Client: The target is a bacterial BrnT family toxin: MDDGSFQWDGDKAARNVAVHGITFETARSVFRDPFALEWTDTREAYGEERYVILGMVENRLLYVVYTLRGEAIRIISARGAEPQERRRYHDDNA

The starting minibinder is: QISPELRQRLFEFMEQLADAAEEGDHDRWRETFEEMQRVVREEHPDFPDVPPPNLPAEEEDEEALLALRERGGAYSAADYFRSARAMVRQLQ

A model of the two together, with the target as the first chain:
């Protein structure tokens, strides 16, 4: 899928639903949370930066990994937040 | 720190900013971002100016924007979202 602002691999999106129960169509809305937290994935050593955004979508806190492809956001994976990540979200947003 | 009314307005602004960003409508994004700042200042009059980082300028700083792109890659939709969230972060 590629609409100019967002893109993703269809097979990876299907696997993400099978494993995590989260569609990338839902995950793209994480960018609409004004309180979302974002950081770089420092484990990246392969010449392509990965980013994590942690934000609320429809009352669920999602952990979404993405990269940049040209001007587009490429979604790589999406899952529900873990308890430590939930604490981080609330602590950093007071 | 943020009133319930301002909090609701921030969500509404973020939807408008996201729509403009996804459509590539730089003018509408900028106008919406500036209105968001005005509304924030109605409740927080001492709130500082938060310039949008790394956004395409119409014509005035085209060479500077090109240089930034060459150092950091192409300007992305993520930069629009990050700019909007930077304002919210400063309120906290």
């Amino acid at each position: 899928m590629d609409d100019g602002s967002f893109q993703w691999d269809g097979d990876k999106a299907a696997r993400n639903v099978a494993v995590h129960g989260i569609t990338f169509e839902t995950a793209r809305s994480v960018f609409r949370d004004p309180f979302a937290l974002e950081w770089t994935d420092t484990r990246e050593a392969y010449g392509e930066e990965r980013y994590v955004i942690l934000g609320m979508v429809e009352n669920r806190l999602l952990y979404v990994v993405y990269t940049l492809r040209g001007e587009a956001i490429r979604i790589i994976s999406a899952r529900g937040a873990e308890p430590q990540e939930r604490r981080r979200y609330h602590d950093d947003n007071a | 720190q943020i009133s319930p009314e301002l909090r609701q307005r921030l969500f509404e602004f973020m939807e408008q900013l996201a729509d403009a960003a996804e459509e590539g409508d730089h003018d509408r994004w900028r106008e919406t971002f500036e209105e968001m700042q005005r509304v924030v200042r109605e409740e927080h009059p001492d709130f500082p100016d938060v310039p949008p980082p790394n956004l395409p300028a119409e014509e005035e700083d085209e060479e500077a924007l090109l240089a930034l792109r060459e150092r950091g890659g192409a300007y992305s939709a993520a930069d629009y979202f990050r700019s909007a969230r930077a304002m919210v972060r400063q309120l906290q």

Consultant: Every structure and outcome here is a computer prediction, not a measurement.

Client: What does changing the binder's tyrosine 75 to asparagine do?

Consultant: Predicted affinity holds level. Either side chain only grazes target Glu71 from a loop, so the starting design remains the running best.

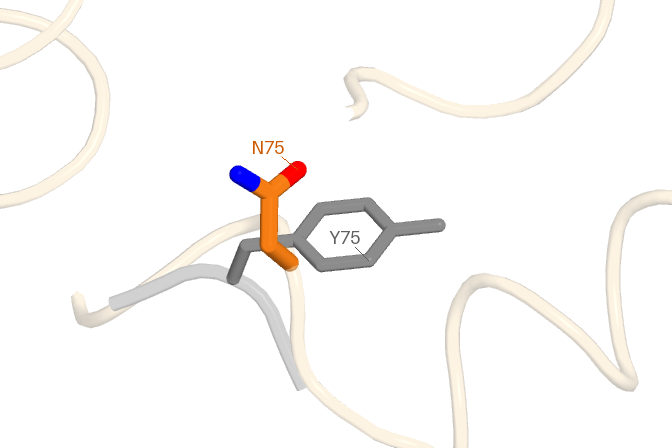
Tyrosine 75 to asparagine, with the old side chain gray and the new orange; target residues, blue in close-ups, are too distant to appear. Throughout, dashed lines are the polar contacts of just the one model drawn; the text counts only contacts that most of the models share.

Client: And phenylalanine 11 to isoleucine with arginine 85 to phenylalanine?

Consultant: Predicted affinity is about the same, so neither is kept. Ile11 holds target Pro34 but loses Phe35. Phe85 gives up a salt bridge to target Glu38 and adds packing against target Phe31 and Ile53, so gains and losses may cancel.

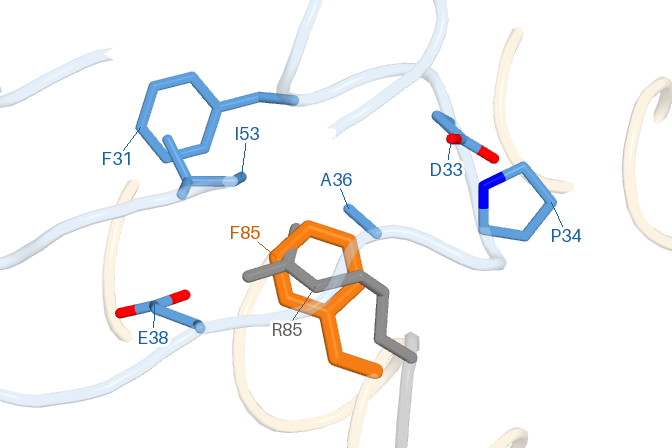
Arginine 85 to phenylalanine, with target Phe31, Pro34, Ala36, Glu38 and Ile53.

Client: What about methionine 14 to isoleucine with alanine 78 to leucine?

Consultant: Predicted affinity falls. Ile14 hardly reaches target Arg32 and Pro34, where methionine rests. Leu78 extends beyond target Ile73 to Phe31, Tyr66 and Leu68, but the binder's neighbouring Ala77 loses its backbone hydrogen bond to target Glu71. Either change could be responsible.

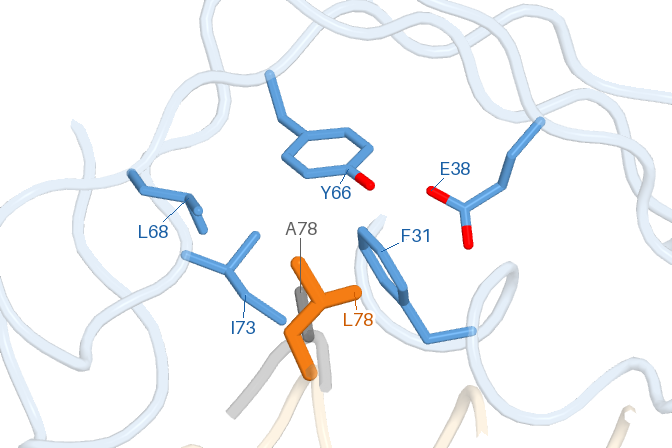
Alanine 78 to leucine, with target Phe31, Tyr66, Leu68 and Ile73.

Client: Phenylalanine 11 to leucine with arginine 89 to methionine?

Consultant: Predicted affinity falls sharply, and the mutant has no reliable placement on the target. Methionine cannot reproduce Arg89's hydrogen bonds to target Asn93 and the backbone of Ala36 and Asp92, a plausible cost, though Leu11 may contribute.

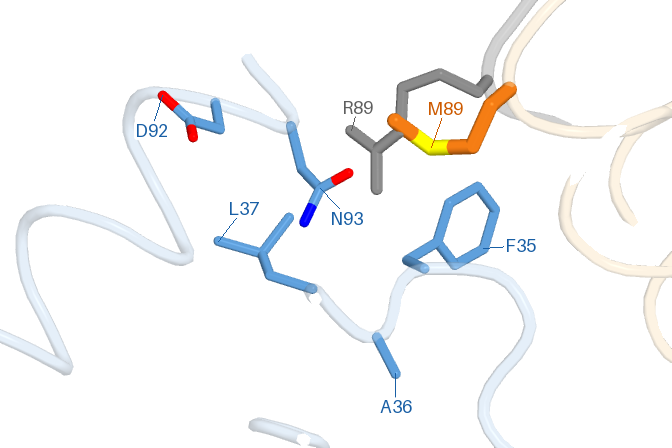
Arginine 89 to methionine, with target Ala36, Asp92 and Asn93.

Client: How does alanine 78 to leucine fare with valine 88 to tyrosine?

Consultant: There is a large fall in predicted affinity, with no trustworthy bound structure to inspect. Val88 sits against target Pro34 and Phe35, and Ala78 against target Ile73. Enlarging both may crowd this face of the binder's fourth helix.

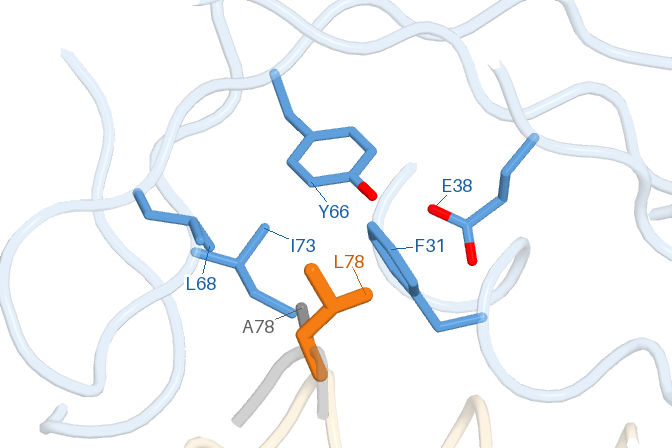
Alanine 78 to leucine, near target Phe31, Glu38, Tyr66, Leu68 and Ile73.

Client: Alanine 18 to isoleucine with serine 76 to alanine?

Consultant: Predicted affinity falls steeply, and how this mutant docks is uncertain. Originally, Ala18 lies against target Arg32 and Ser76 against target Glu71. Branched isoleucine may not fit, or the loop may need its serine.

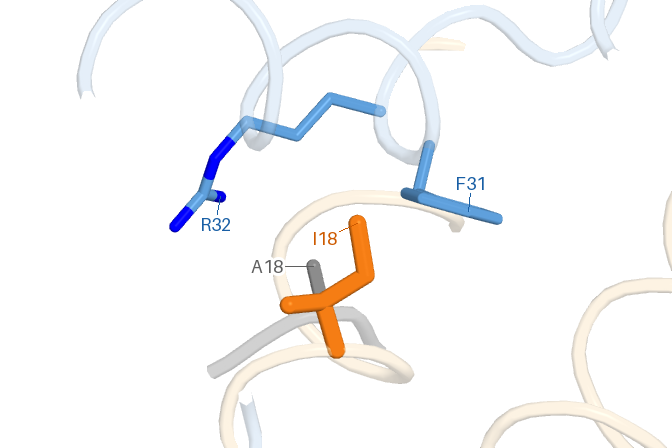
Alanine 18 to isoleucine, with target Phe31 and Arg32.

Client: What about leucine 10 to methionine alone?

Consultant: It lowers predicted affinity. Leu10 brushes target Pro34 and Phe35, whereas methionine makes no lasting contact, and binder Gln92 loses its hydrogen bond to target Asn93. Leucine may help position the surrounding interface.

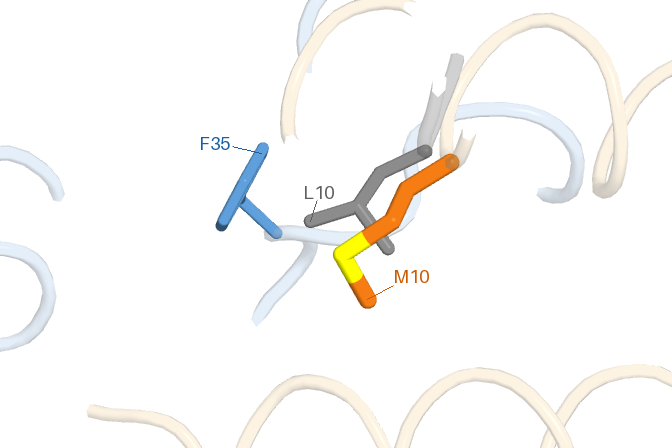
Leucine 10 to methionine, with target Phe35.

Client: And arginine 7 to valine?

Consultant: Predicted affinity barely moves, and Arg7 stays. Both side chains lean on target Phe35, suggesting that this contact needs no positive charge.

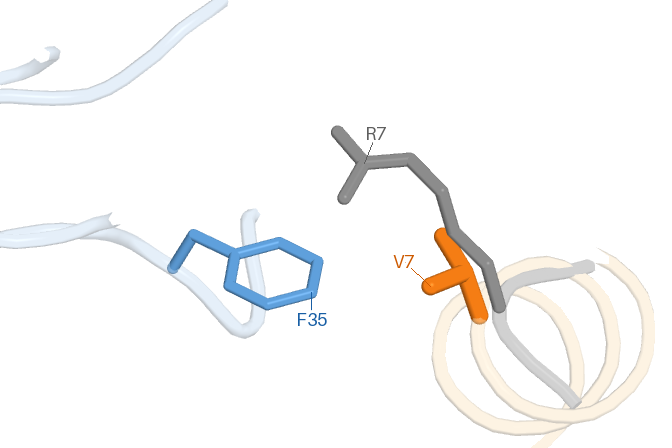
Arginine 7 to valine, with target Phe35.

Client: Aspartate 19 to serine with alanine 78 to leucine?

Consultant: This mutant's predicted affinity falls. Ser19 forfeits the salt bridge to target Arg32. Leu78 again broadens its hydrophobic contact while binder Ala77 loses its backbone bond to target Glu71. The recurrence suggests leucine displaces its neighbour, although that change is not isolated.

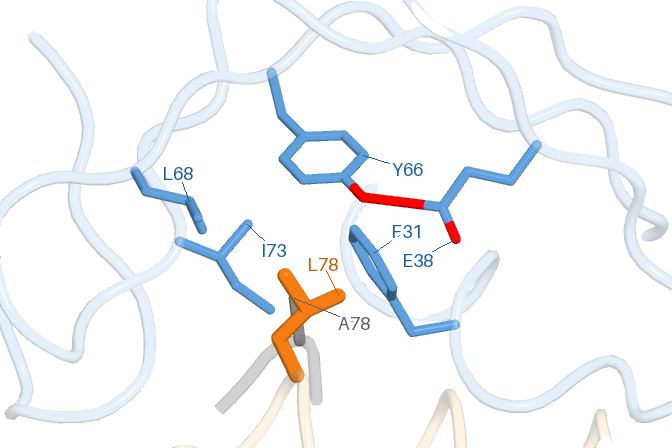
Alanine 78 to leucine, beside target Phe31, Tyr66, Leu68 and Ile73.

Client: What does phenylalanine 11 to leucine do by itself?

Consultant: Predicted affinity falls, though less than when paired with Met89. Leu11 keeps target Pro34 and loses Phe35. The Ile11 mutant loses that contact too without an overall penalty, so this may be only part of the reason.

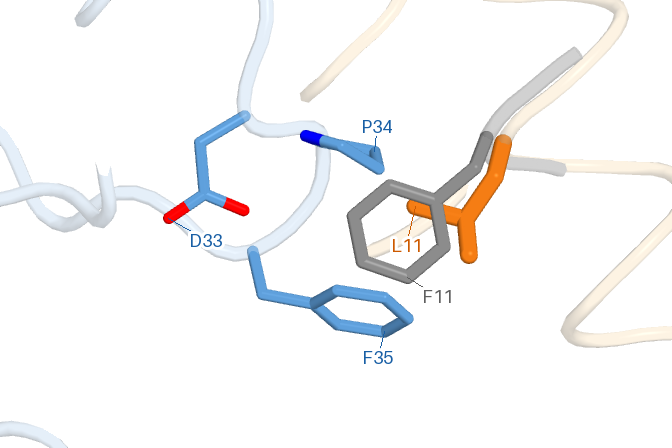
Phenylalanine 11 to leucine, with target Asp33, Pro34 and Phe35.

Client: And phenylalanine 81 to leucine?

Consultant: Predicted affinity rises, making this mutant the running best. Leu81 keeps target Phe31 but releases Phe6 and Ile73, while binder Arg85 gains a hydrogen bond to the target's Phe31 backbone. The smaller side chain may let the helix settle differently. Binder Ala77 loses its backbone bond here too, so that loss alone cannot explain the Leu78 results.

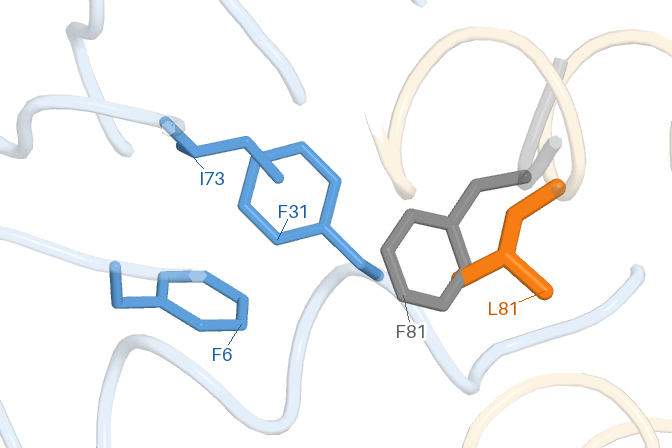
Phenylalanine 81 to leucine, with target Phe6, Phe31 and Ile73.

Client: On that background, aspartate 19 to alanine with tyrosine 75 to aspartate?

Consultant: Predicted affinity falls a long way. Ala19 cannot form the salt bridge to target Arg32, and Asp75 puts a negative charge near target Glu71. Lost attraction and added repulsion could both contribute.

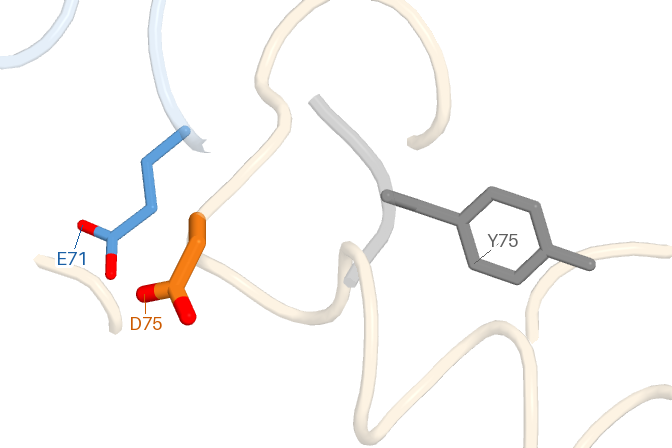
Tyrosine 75 to aspartate, with target Glu71 and the old binder overlaid on the new pose.

Client: Phenylalanine 11 to lysine with alanine 77 to arginine?

Consultant: Predicted affinity rises, and both join Leu81 in the running best. Where Ala77 only skims the target, Arg77 makes a salt bridge and a backbone hydrogen bond with target Glu71, plus a hydrogen bond to target Ser5. Binder Arg82 also gains packing against target Glu38 and Tyr51. Lys11 retains target Pro34 but not Phe35. Arg77 looks the likelier contributor, but the effects cannot be separated.

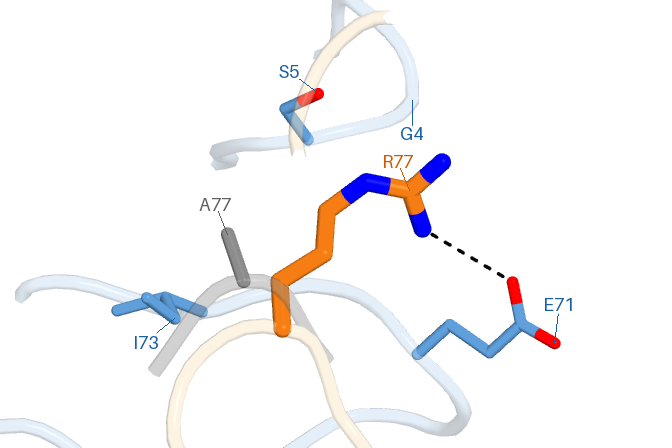
Alanine 77 to arginine, with target Gly4, Ser5, Glu71 and Ile73.

Client: What about arginine 7 to methionine?

Consultant: Predicted affinity falls heavily. Met7 still rests on target Phe35, but binder Lys11, Arg82 and Arg89 lose contact with target Pro34, Tyr51 and Asp92, respectively. Since valine is tolerated in the starting design, charge alone is an unconvincing explanation, and the local contact offers none.

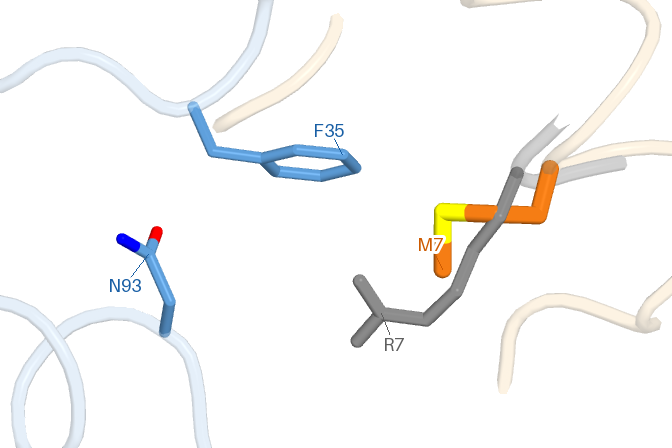
Arginine 7 to methionine, with target Phe35 and Asn93.

Client: Phenylalanine 47 to lysine with glutamate 63 to alanine?

Consultant: The pair raises predicted affinity, and both enter the running best. Neither position, in a loop and the third helix respectively, has a stable target contact before or after. Binder Arg77 gains packing against target Ile73, but the contacts don't reveal why.

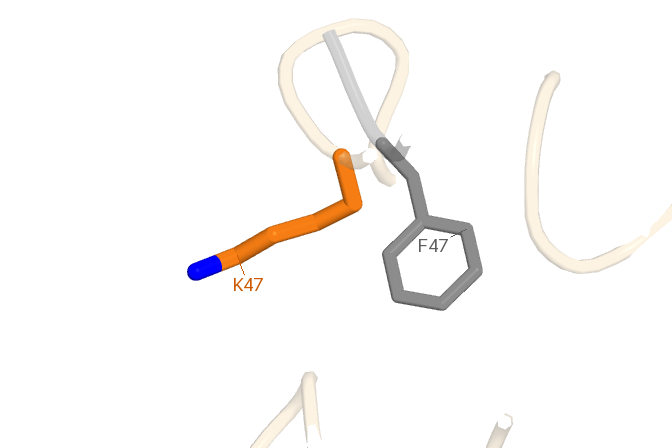
Phenylalanine 47 to lysine, with no target residue near enough to draw.

Client: Arginine 30 to tyrosine with tyrosine 75 to phenylalanine?

Consultant: Predicted affinity is essentially unchanged, so neither is carried forward. Position 30, in the binder's second helix, engages the target in neither form, and Phe75 grazes target Glu71 just as tyrosine does.

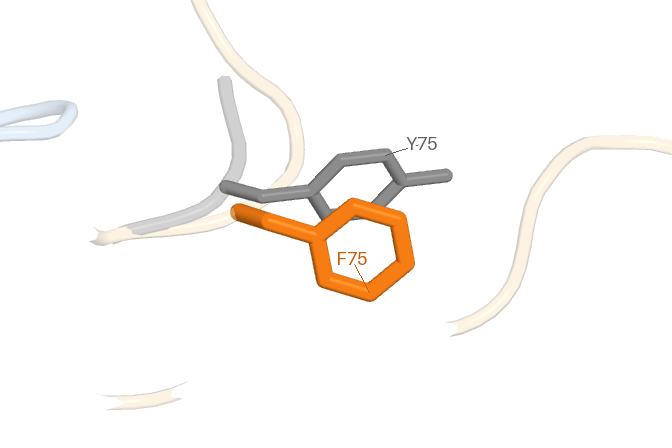
Tyrosine 75 to phenylalanine, with no target residue in drawing range.

Client: And valine 50 to methionine?

Consultant: Predicted affinity falls. Neither residue makes lasting target contact from this loop, yet binder Arg77 loses its packing against target Ile73, suggesting an indirect effect.

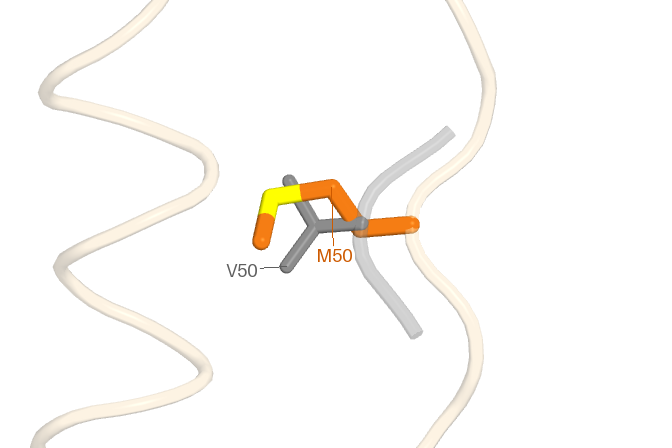
Valine 50 to methionine, with no target residue close enough to show.

Client: Which design is best overall?

Consultant: The one combining phenylalanine 11 to lysine, phenylalanine 47 to lysine, glutamate 63 to alanine, alanine 77 to arginine and phenylalanine 81 to leucine. Its predicted affinity is far above the start's, and its interface is modelled with confidence. Its sequence is: QISPELRQRLKEFMEQLADAAEEGDHDRWRETFEEMQRVVREEHPDKPDVPPPNLPAEEEDEAALLALRERGGAYSRADYLRSARAMVRQLQ

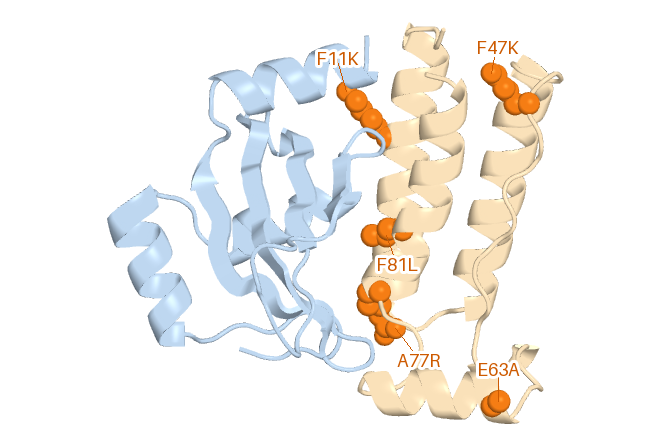
The final complex, with the target pale blue, the binder pale orange and the changed side chains as orange spheres.

Client: So what does this target want from a binder?

Consultant: The predictions favor hydrophobic packing bordered by complementary charges. On the binder's first helix, acidic Glu15, Asp19 and Glu22 pair with target Arg32, and Glu22 also with target Arg28. Binder Met14 and small Ala18 lie against that same Arg32, while binder Arg7, Leu10, Lys11 and Val88 cover the target's Pro34 and Phe35 patch.

On the fourth helix, they favor leucine over phenylalanine at 81, against target Phe31, and arginines for the polar partners: binder 77 for target Glu71 and Ser5, 82 and 85 for target Glu38, and 89 for target Asn93 and nearby backbone.

They disfavor methionine at binder positions 7, 10 and 50, and leucine at 11. With less certainty, because these changes come in pairs, they argue against added bulk at 18, 78 or 88, replacing Met14, Asp19 or Arg89, and placing an acid at 75 beside target Glu71.